Designing a nanobody against the RuvC endonuclease

The target is crossover junction endodeoxyribonuclease RuvC from the Parcubacteria group, a member of the enzyme family that cleaves Holliday junctions. The site is a mostly helical surface bordered by loops, and the binder is a 116-residue nanobody (VHH).

Target sequence: MTILGIDPGTTRLGYAVVGGTRQHPVLLESGVIGNVRLAPAARLKAIYTELTLILSSAKPDAVAVEKVFFSKNTKTAMSIAEARGVILLTAAMAGHRVYEYAPQEIKIALTGIGNAGKAQVAGMVSALLHLTKPTYWDDESDAMAIAITGLVLEHDTNYKRSSV

Starting nanobody: EVQLQASGGGLVQAGGSLRLSCAASRSLSDFVVMGWYRQAPGKQRELVASITYFGSTNYPDSVKGRFAISRDNAENTVYLQMNSLKPEDTAVYYCNTIDFSMNDFWGQGTQVTVSS

Every structure and binding outcome here comes from a model, and none is a measurement. Numbering runs sequentially along each chain and follows no antibody scheme.

At the start, the nanobody's CDR2 lies against target Arg22, Gln23, Ile113, Met124, Leu128 and Val152. CDR3 reaches target Arg22, Glu105, Ile108, Val152, Leu153 and Tyr159, while CDR1 rests on target Gly112. All mutations are in the nanobody, and each mutant is built from and compared with the best design so far, called the reference.

1. Swapped into the reference, tryptophan in place of Tyr53 and leucine in place of Phe54 severely impair predicted binding. Tyr53 hydrogen-bonds to the backbone of target Arg22 and lies against Arg22, Gln23 and Val152, while its CDR2 neighbour Phe54 covers target Met124 and Leu128. The mutant cannot be placed reliably, and neither mutation can be blamed separately. Both are dropped.

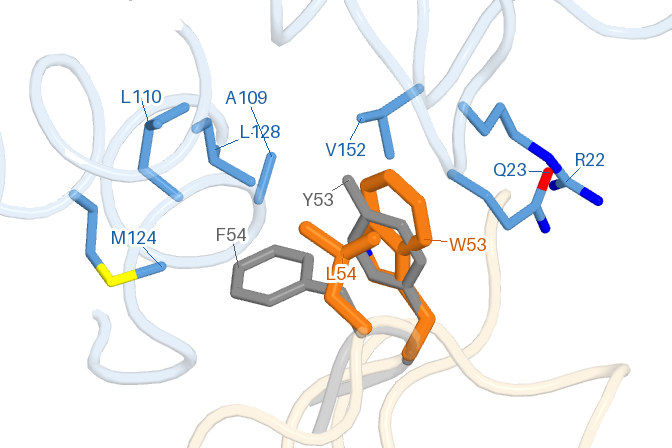
Tryptophan in place of Tyr53 and leucine in place of Phe54, with old side chains gray, new ones orange, and target residues, including Arg22, Met124 and Leu128, blue. In every panel, a dashed line is a polar contact in that particular model; a bond that most other predictions lack is treated as absent in the text.

2. With phenylalanine in place of Met102, predicted affinity is greatly diminished versus the reference. This CDR3 methionine sits among target Glu105, Ile108 and Leu153. The mutant has no dependable binding geometry, so there are no new contacts to explain the loss, and methionine stays.

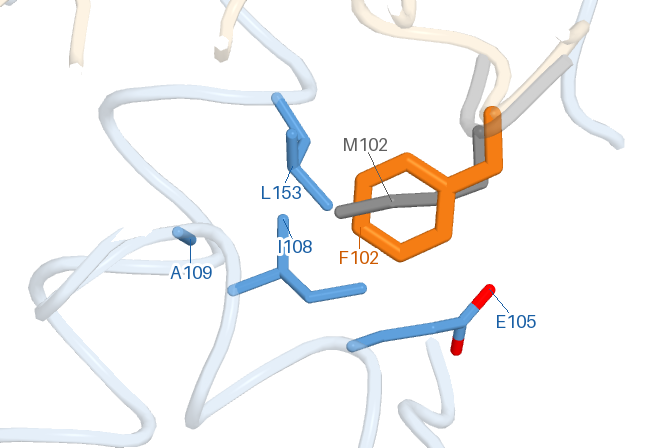
Phenylalanine in place of Met102, beside target Glu105, Ile108 and Leu153.

3. The mutant with asparagine in place of Phe54 and tyrosine in place of Phe100 is predicted to be a much weaker binder than the reference. Phe54 covers target Met124 and Leu128, and Phe100 in CDR3 meets target Arg22, Val152 and Tyr159. Both mutations add polarity at largely nonpolar contacts, but without a trustworthy complex the cause remains open. Neither is kept.

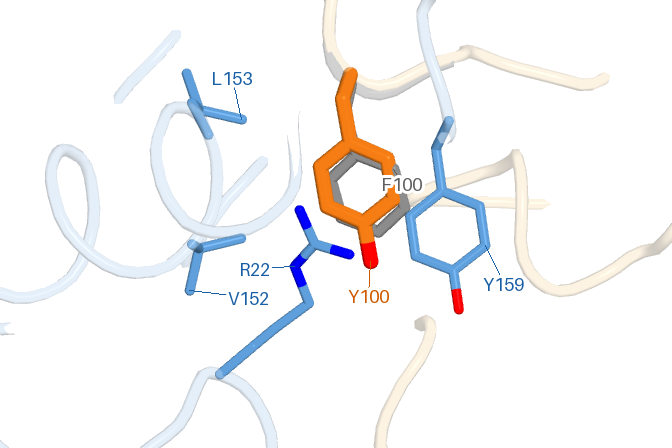
Tyrosine in place of Phe100, overlaid on the earlier design's pose near target Arg22, Val152 and Tyr159.

4. For phenylalanine in place of Ser56, the computed verdict is stabilizing for binding. The CDR2 serine touches only target Met124, whereas the ring also reaches Leu128. These target residues lie a helical turn apart, and a large nonpolar side chain probably buries their shared surface better. This mutant becomes the reference.

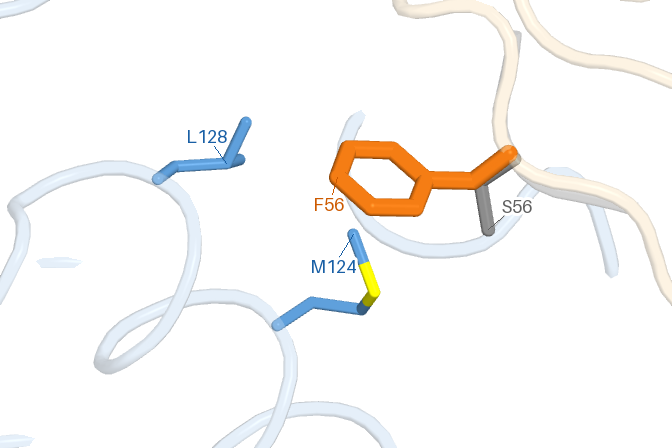
Phenylalanine in place of Ser56, beside target Met124 and Leu128.

5. With the new reference as the baseline, phenylalanine in place of Met102 sharply lowers predicted affinity. Methionine's contacts with target Glu105, Ile108 and Leu153 again give way to an uncertain placement. Having Phe56 in CDR2 does not rescue this mutation, and it is set aside.

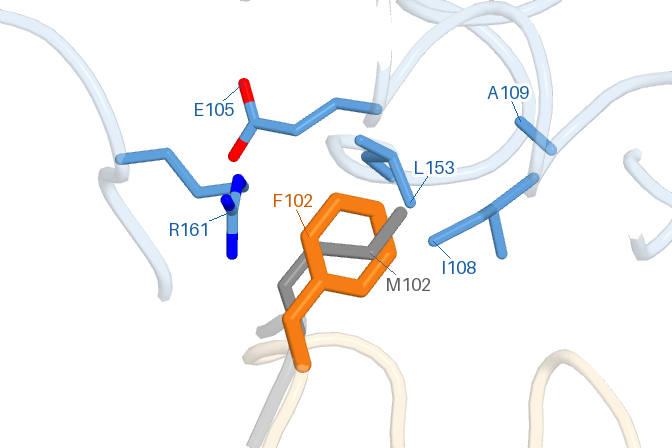
Phenylalanine in place of Met102, with target Glu105, Ile108, Leu153 and Arg161.

6. Introduced together, tryptophan in place of Phe54, valine in place of Ser101 and tyrosine in place of Met102 badly impair modelled binding. In the reference, Phe54 touches target Leu128, Ser101 touches target Tyr159, and Met102 lies among target Glu105, Ile108 and Leu153. Every replacement adds bulk, but no reliable complex emerges to show which one matters. The reference stands.

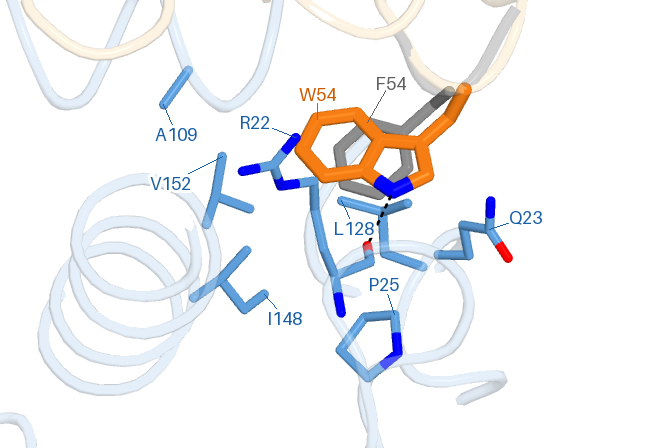
Tryptophan in place of Phe54, near target Gln23, Pro25, Leu128 and Val152.

7. With threonine in place of Phe54, glycine in place of Phe56 and lysine in place of Ser101, predicted affinity falls far below the reference. The mutant gives up the CDR2 rings covering target Met124 and Leu128, and puts a charge where serine meets target Tyr159. Lost hydrophobic burial is a plausible cause, though the mutations are not separated and the docking is uncertain. All are discarded.

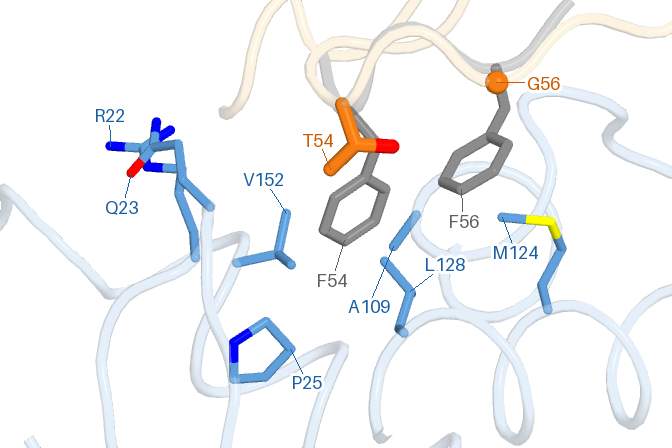
Threonine in place of Phe54 and glycine in place of Phe56, near target Met124, Leu128 and Val152.

8. Built from the reference, the mutant with asparagine in place of both Phe100 and Met102 is predicted to be by far the weaker binder. The original side chains together cover target Arg22, Glu105, Ile108, Val152 and Leu153. Small neutral amides may offer too little in exchange for that packing, although the model finds no convincing arrangement to check. Neither mutation is carried forward.

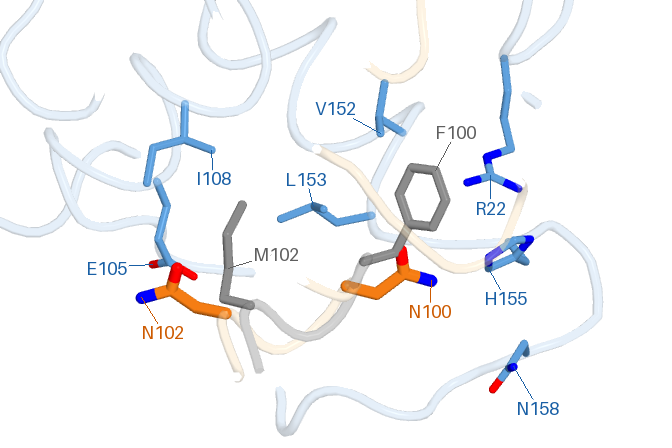
Asparagine in place of Phe100 and Met102, near target Arg22, Ile108, Val152 and Leu153.

9. Valine in place of Phe56 is computed to be destabilizing for binding. Like the original serine, valine contacts target Met124 but misses Leu128. This suggests that being hydrophobic is not enough here, and that the side chain also needs reach. Phe56 stays.

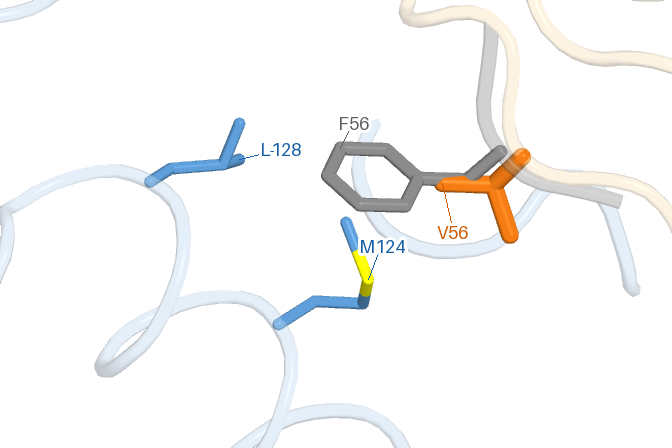
Valine in place of Phe56, beside target Met124 and Leu128.

10. Relative to the reference, leucine in place of Val32 raises predicted affinity. The CDR1 valine only grazes target Ile108, Ala109 and Val152, while leucine settles against Ile108 and Ala109. Its extra length probably fills a nonpolar gap, outweighing the lost contact between nanobody Phe100 and target Leu153. Leu32 joins the reference.

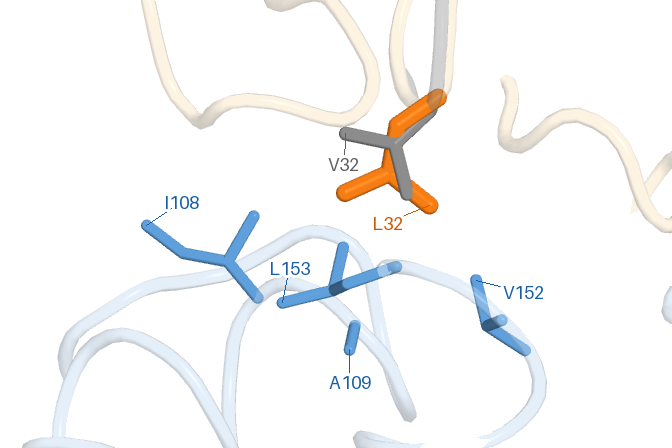
Leucine in place of Val32, near target Ile108, Ala109, Val152 and Leu153.

11. Swapped into the reference, aspartate in place of Phe100 impairs predicted binding. The ring's packing against target Arg22 and Val152 is exchanged for salt bridges to target Arg22 and Lys160. Nanobody Leu32 shifts from target Ala109 to Leu153, nanobody Thr52 picks up target Thr111, and nanobody Tyr53 gains target Gln23 but loses its hydrogen bond to the Arg22 backbone. In this setting, the charge pairing may not repay those losses, and the reference is unchanged.

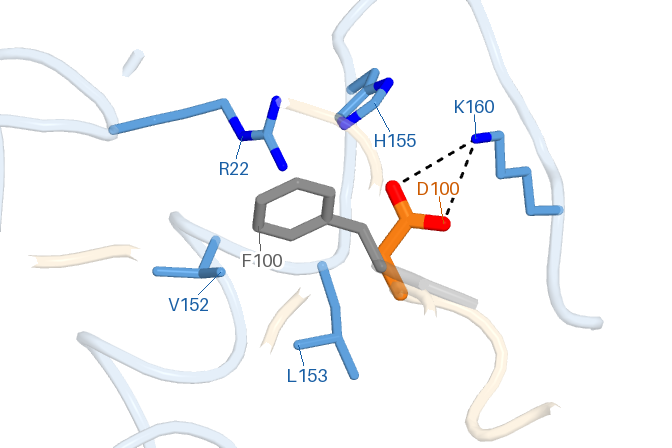
Aspartate in place of Phe100, near target Arg22, Val152 and Lys160.

12. With phenylalanine in place of Ser101, predicted affinity is retained at about the reference level. The CDR3 serine only brushes target Tyr159, and the ring makes similarly marginal contact with target Lys160 and Arg161. It seems to bury too little here to matter, and the mutant is not adopted.

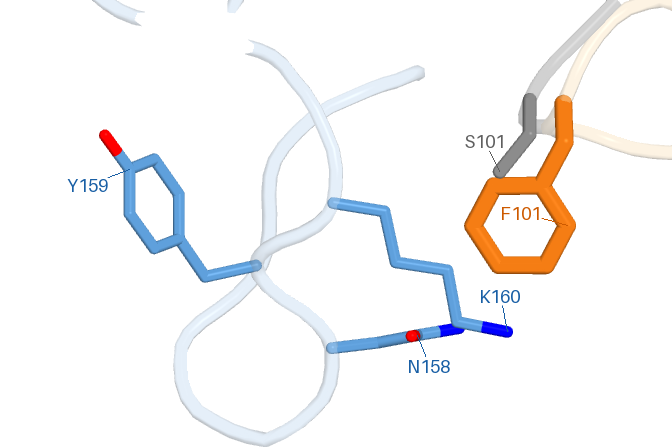
Phenylalanine in place of Ser101, near target Asn158, Tyr159 and Lys160.

13. The mutant with leucine in place of Tyr53 and glutamate in place of Asp104 is predicted to bind more strongly than the reference. Leucine gives up tyrosine's hydrogen bond to target Arg22 and its contact with Val152, lying against Arg22 and Gln23 instead. Nanobody Phe54 gains target Gln23 and Val152, and nanobody Phe100 regains target Leu153, so the smaller residue may let nearby rings settle in. Neither acid at CDR3 position 104 holds a steady target contact, but the mutations are not tested apart. Both enter the reference.

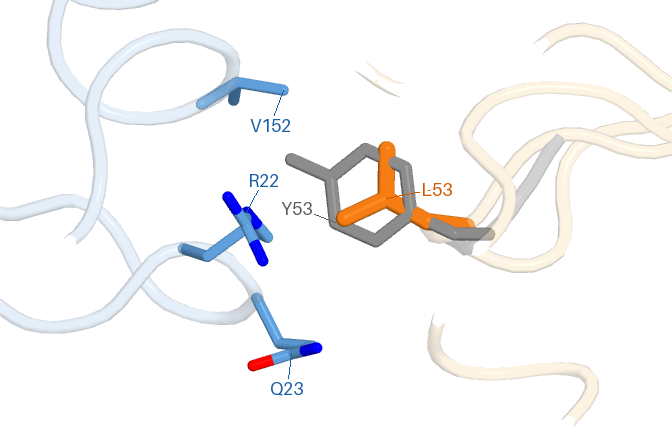
Leucine in place of Tyr53, beside target Arg22, Gln23 and Val152.

14. For aspartate in place of Phe100 with phenylalanine in place of both Ser101 and Met102, the computed verdict is stabilizing for binding. Asp100 loses the old ring's contact with target Val152 but keeps Leu153, forms a salt bridge with Arg22 and makes a backbone hydrogen bond to Arg161. Phe101 rests on target Tyr159 and Arg161, where serine has no lasting contact, and Phe102 takes over methionine's target partners, Glu105, Ile108 and Leu153. Nanobody Leu32 moves from target Ala109 to Leu153. Singly, in earlier references, these mutations are neutral or harmful. They may reshape CDR3 cooperatively, or depend on mutations adopted since. All three go into the reference.

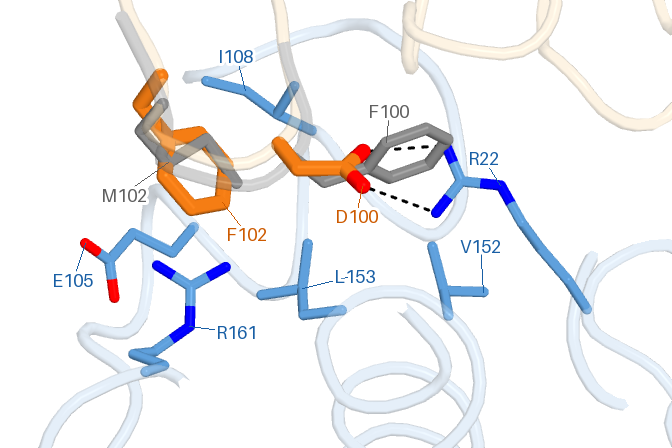
Aspartate in place of Phe100 and phenylalanine in place of Met102, near target Arg22, Ile108, Leu153 and Arg161.

15. Against this baseline, valine in place of Phe102 greatly lowers predicted affinity. Valine still meets target Glu105 and Ile108 but falls short of Leu153. In CDR2, Thr52 and Asn58 also lose their packing and hydrogen bond, respectively, to target Thr111. A short side chain here may therefore alter how the whole nanobody sits. Phe102 stays.

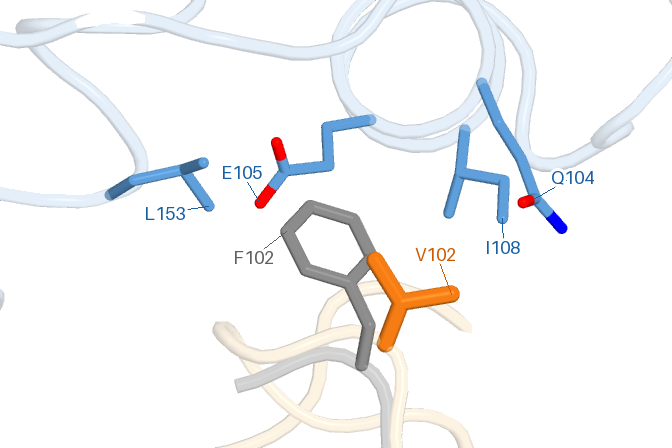
Valine in place of Phe102, beside target Glu105, Ile108 and Leu153.

16. Placed in the reference, asparagine in place of Leu32 severely impairs modelled binding. Leucine leans on target Leu153, and the mutant has no well-defined position on the target. The two side chains are similar in size, so the likely cost is putting a polar amide in a nonpolar spot. Leu32 is kept.

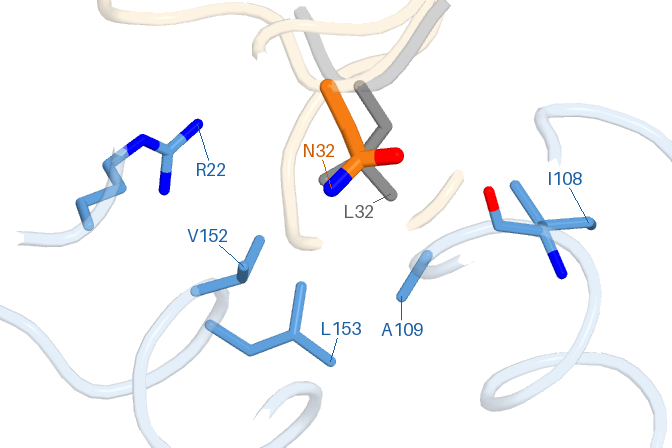
Asparagine in place of Leu32, near target Ile108, Ala109, Val152 and Leu153.

17. With asparagine in place of Phe102, predicted affinity is much diminished versus the reference. Asparagine loses target Leu153 and only skims Glu105 and Ile108, and a renewed contact between nanobody Phe56 and target Leu128 does not compensate. Like valine, it seems too short to span this patch, so the reference holds.

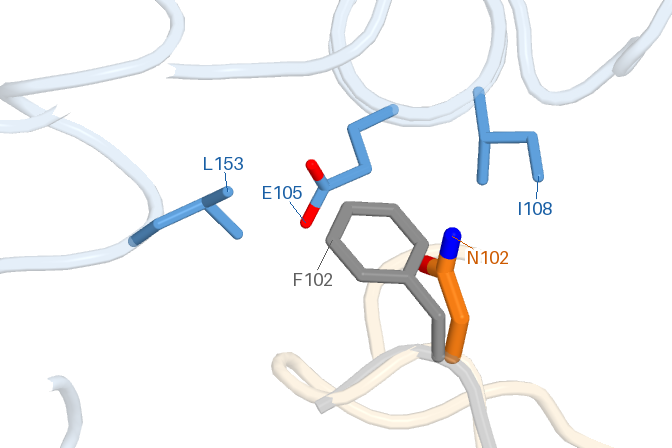
Asparagine in place of Phe102, beside target Glu105, Ile108 and Leu153.

The best design overall is mutant 14, which differs from the start by Leu32, Leu53, Phe56, Asp100, Phe101, Phe102 and Glu104. It is predicted to bind far better than the starting nanobody, and its interface is modelled with confidence.

Final nanobody: EVQLQASGGGLVQAGGSLRLSCAASRSLSDFLVMGWYRQAPGKQRELVASITLFGFTNYPDSVKGRFAISRDNAENTVYLQMNSLKPEDTAVYYCNTIDDFFNEFWGQGTQVTVSS

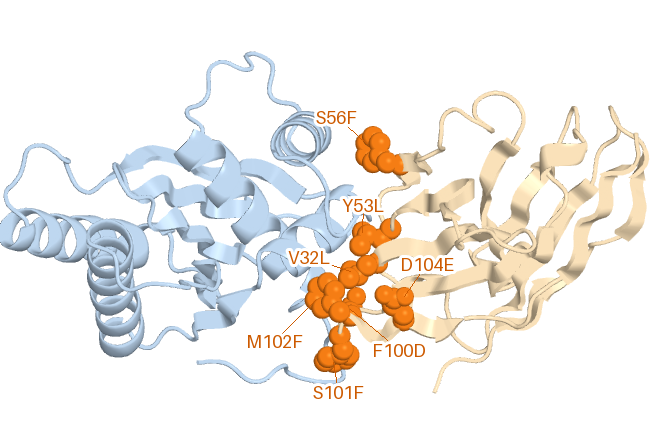
The final complex, with the target pale blue, the nanobody pale orange and the side chains that differ from the start as orange spheres.

For this target, the predictions favor nonpolar side chains long enough to cover the helical surface. Nanobody position 32 does best with leucine, near target Leu153. Position 56 does best with phenylalanine against target Met124, though its contact with Leu128 comes and goes. Position 102 needs to span target Glu105, Ile108 and Leu153, as methionine does in the original CDR3 and phenylalanine does in the remodelled one. Nanobody Phe54 ends up among target Gln23, Leu110, Leu128 and Val152 and is worth keeping, although every mutant that replaces it also carries other mutations.

Around that core, the predictions favor nanobody Leu53, tested only with Glu104, beside target Arg22 and Gln23. They also favor Asp100, Phe101 and Phe102 as a set, pairing an acid with target Arg22 and a ring with target Tyr159 and Arg161. The unmutated nanobody residues Ser29, Val33, Thr52, Asn58 and Ile98 supply further contacts, mostly on the target loop from Thr111 to Ile113.

The predictions disfavor short or polar side chains at nanobody positions 32, 56 and 102. They also argue against taking the CDR3 set apart, since Asp100 and Phe102 each weaken modelled binding when introduced alone into earlier designs.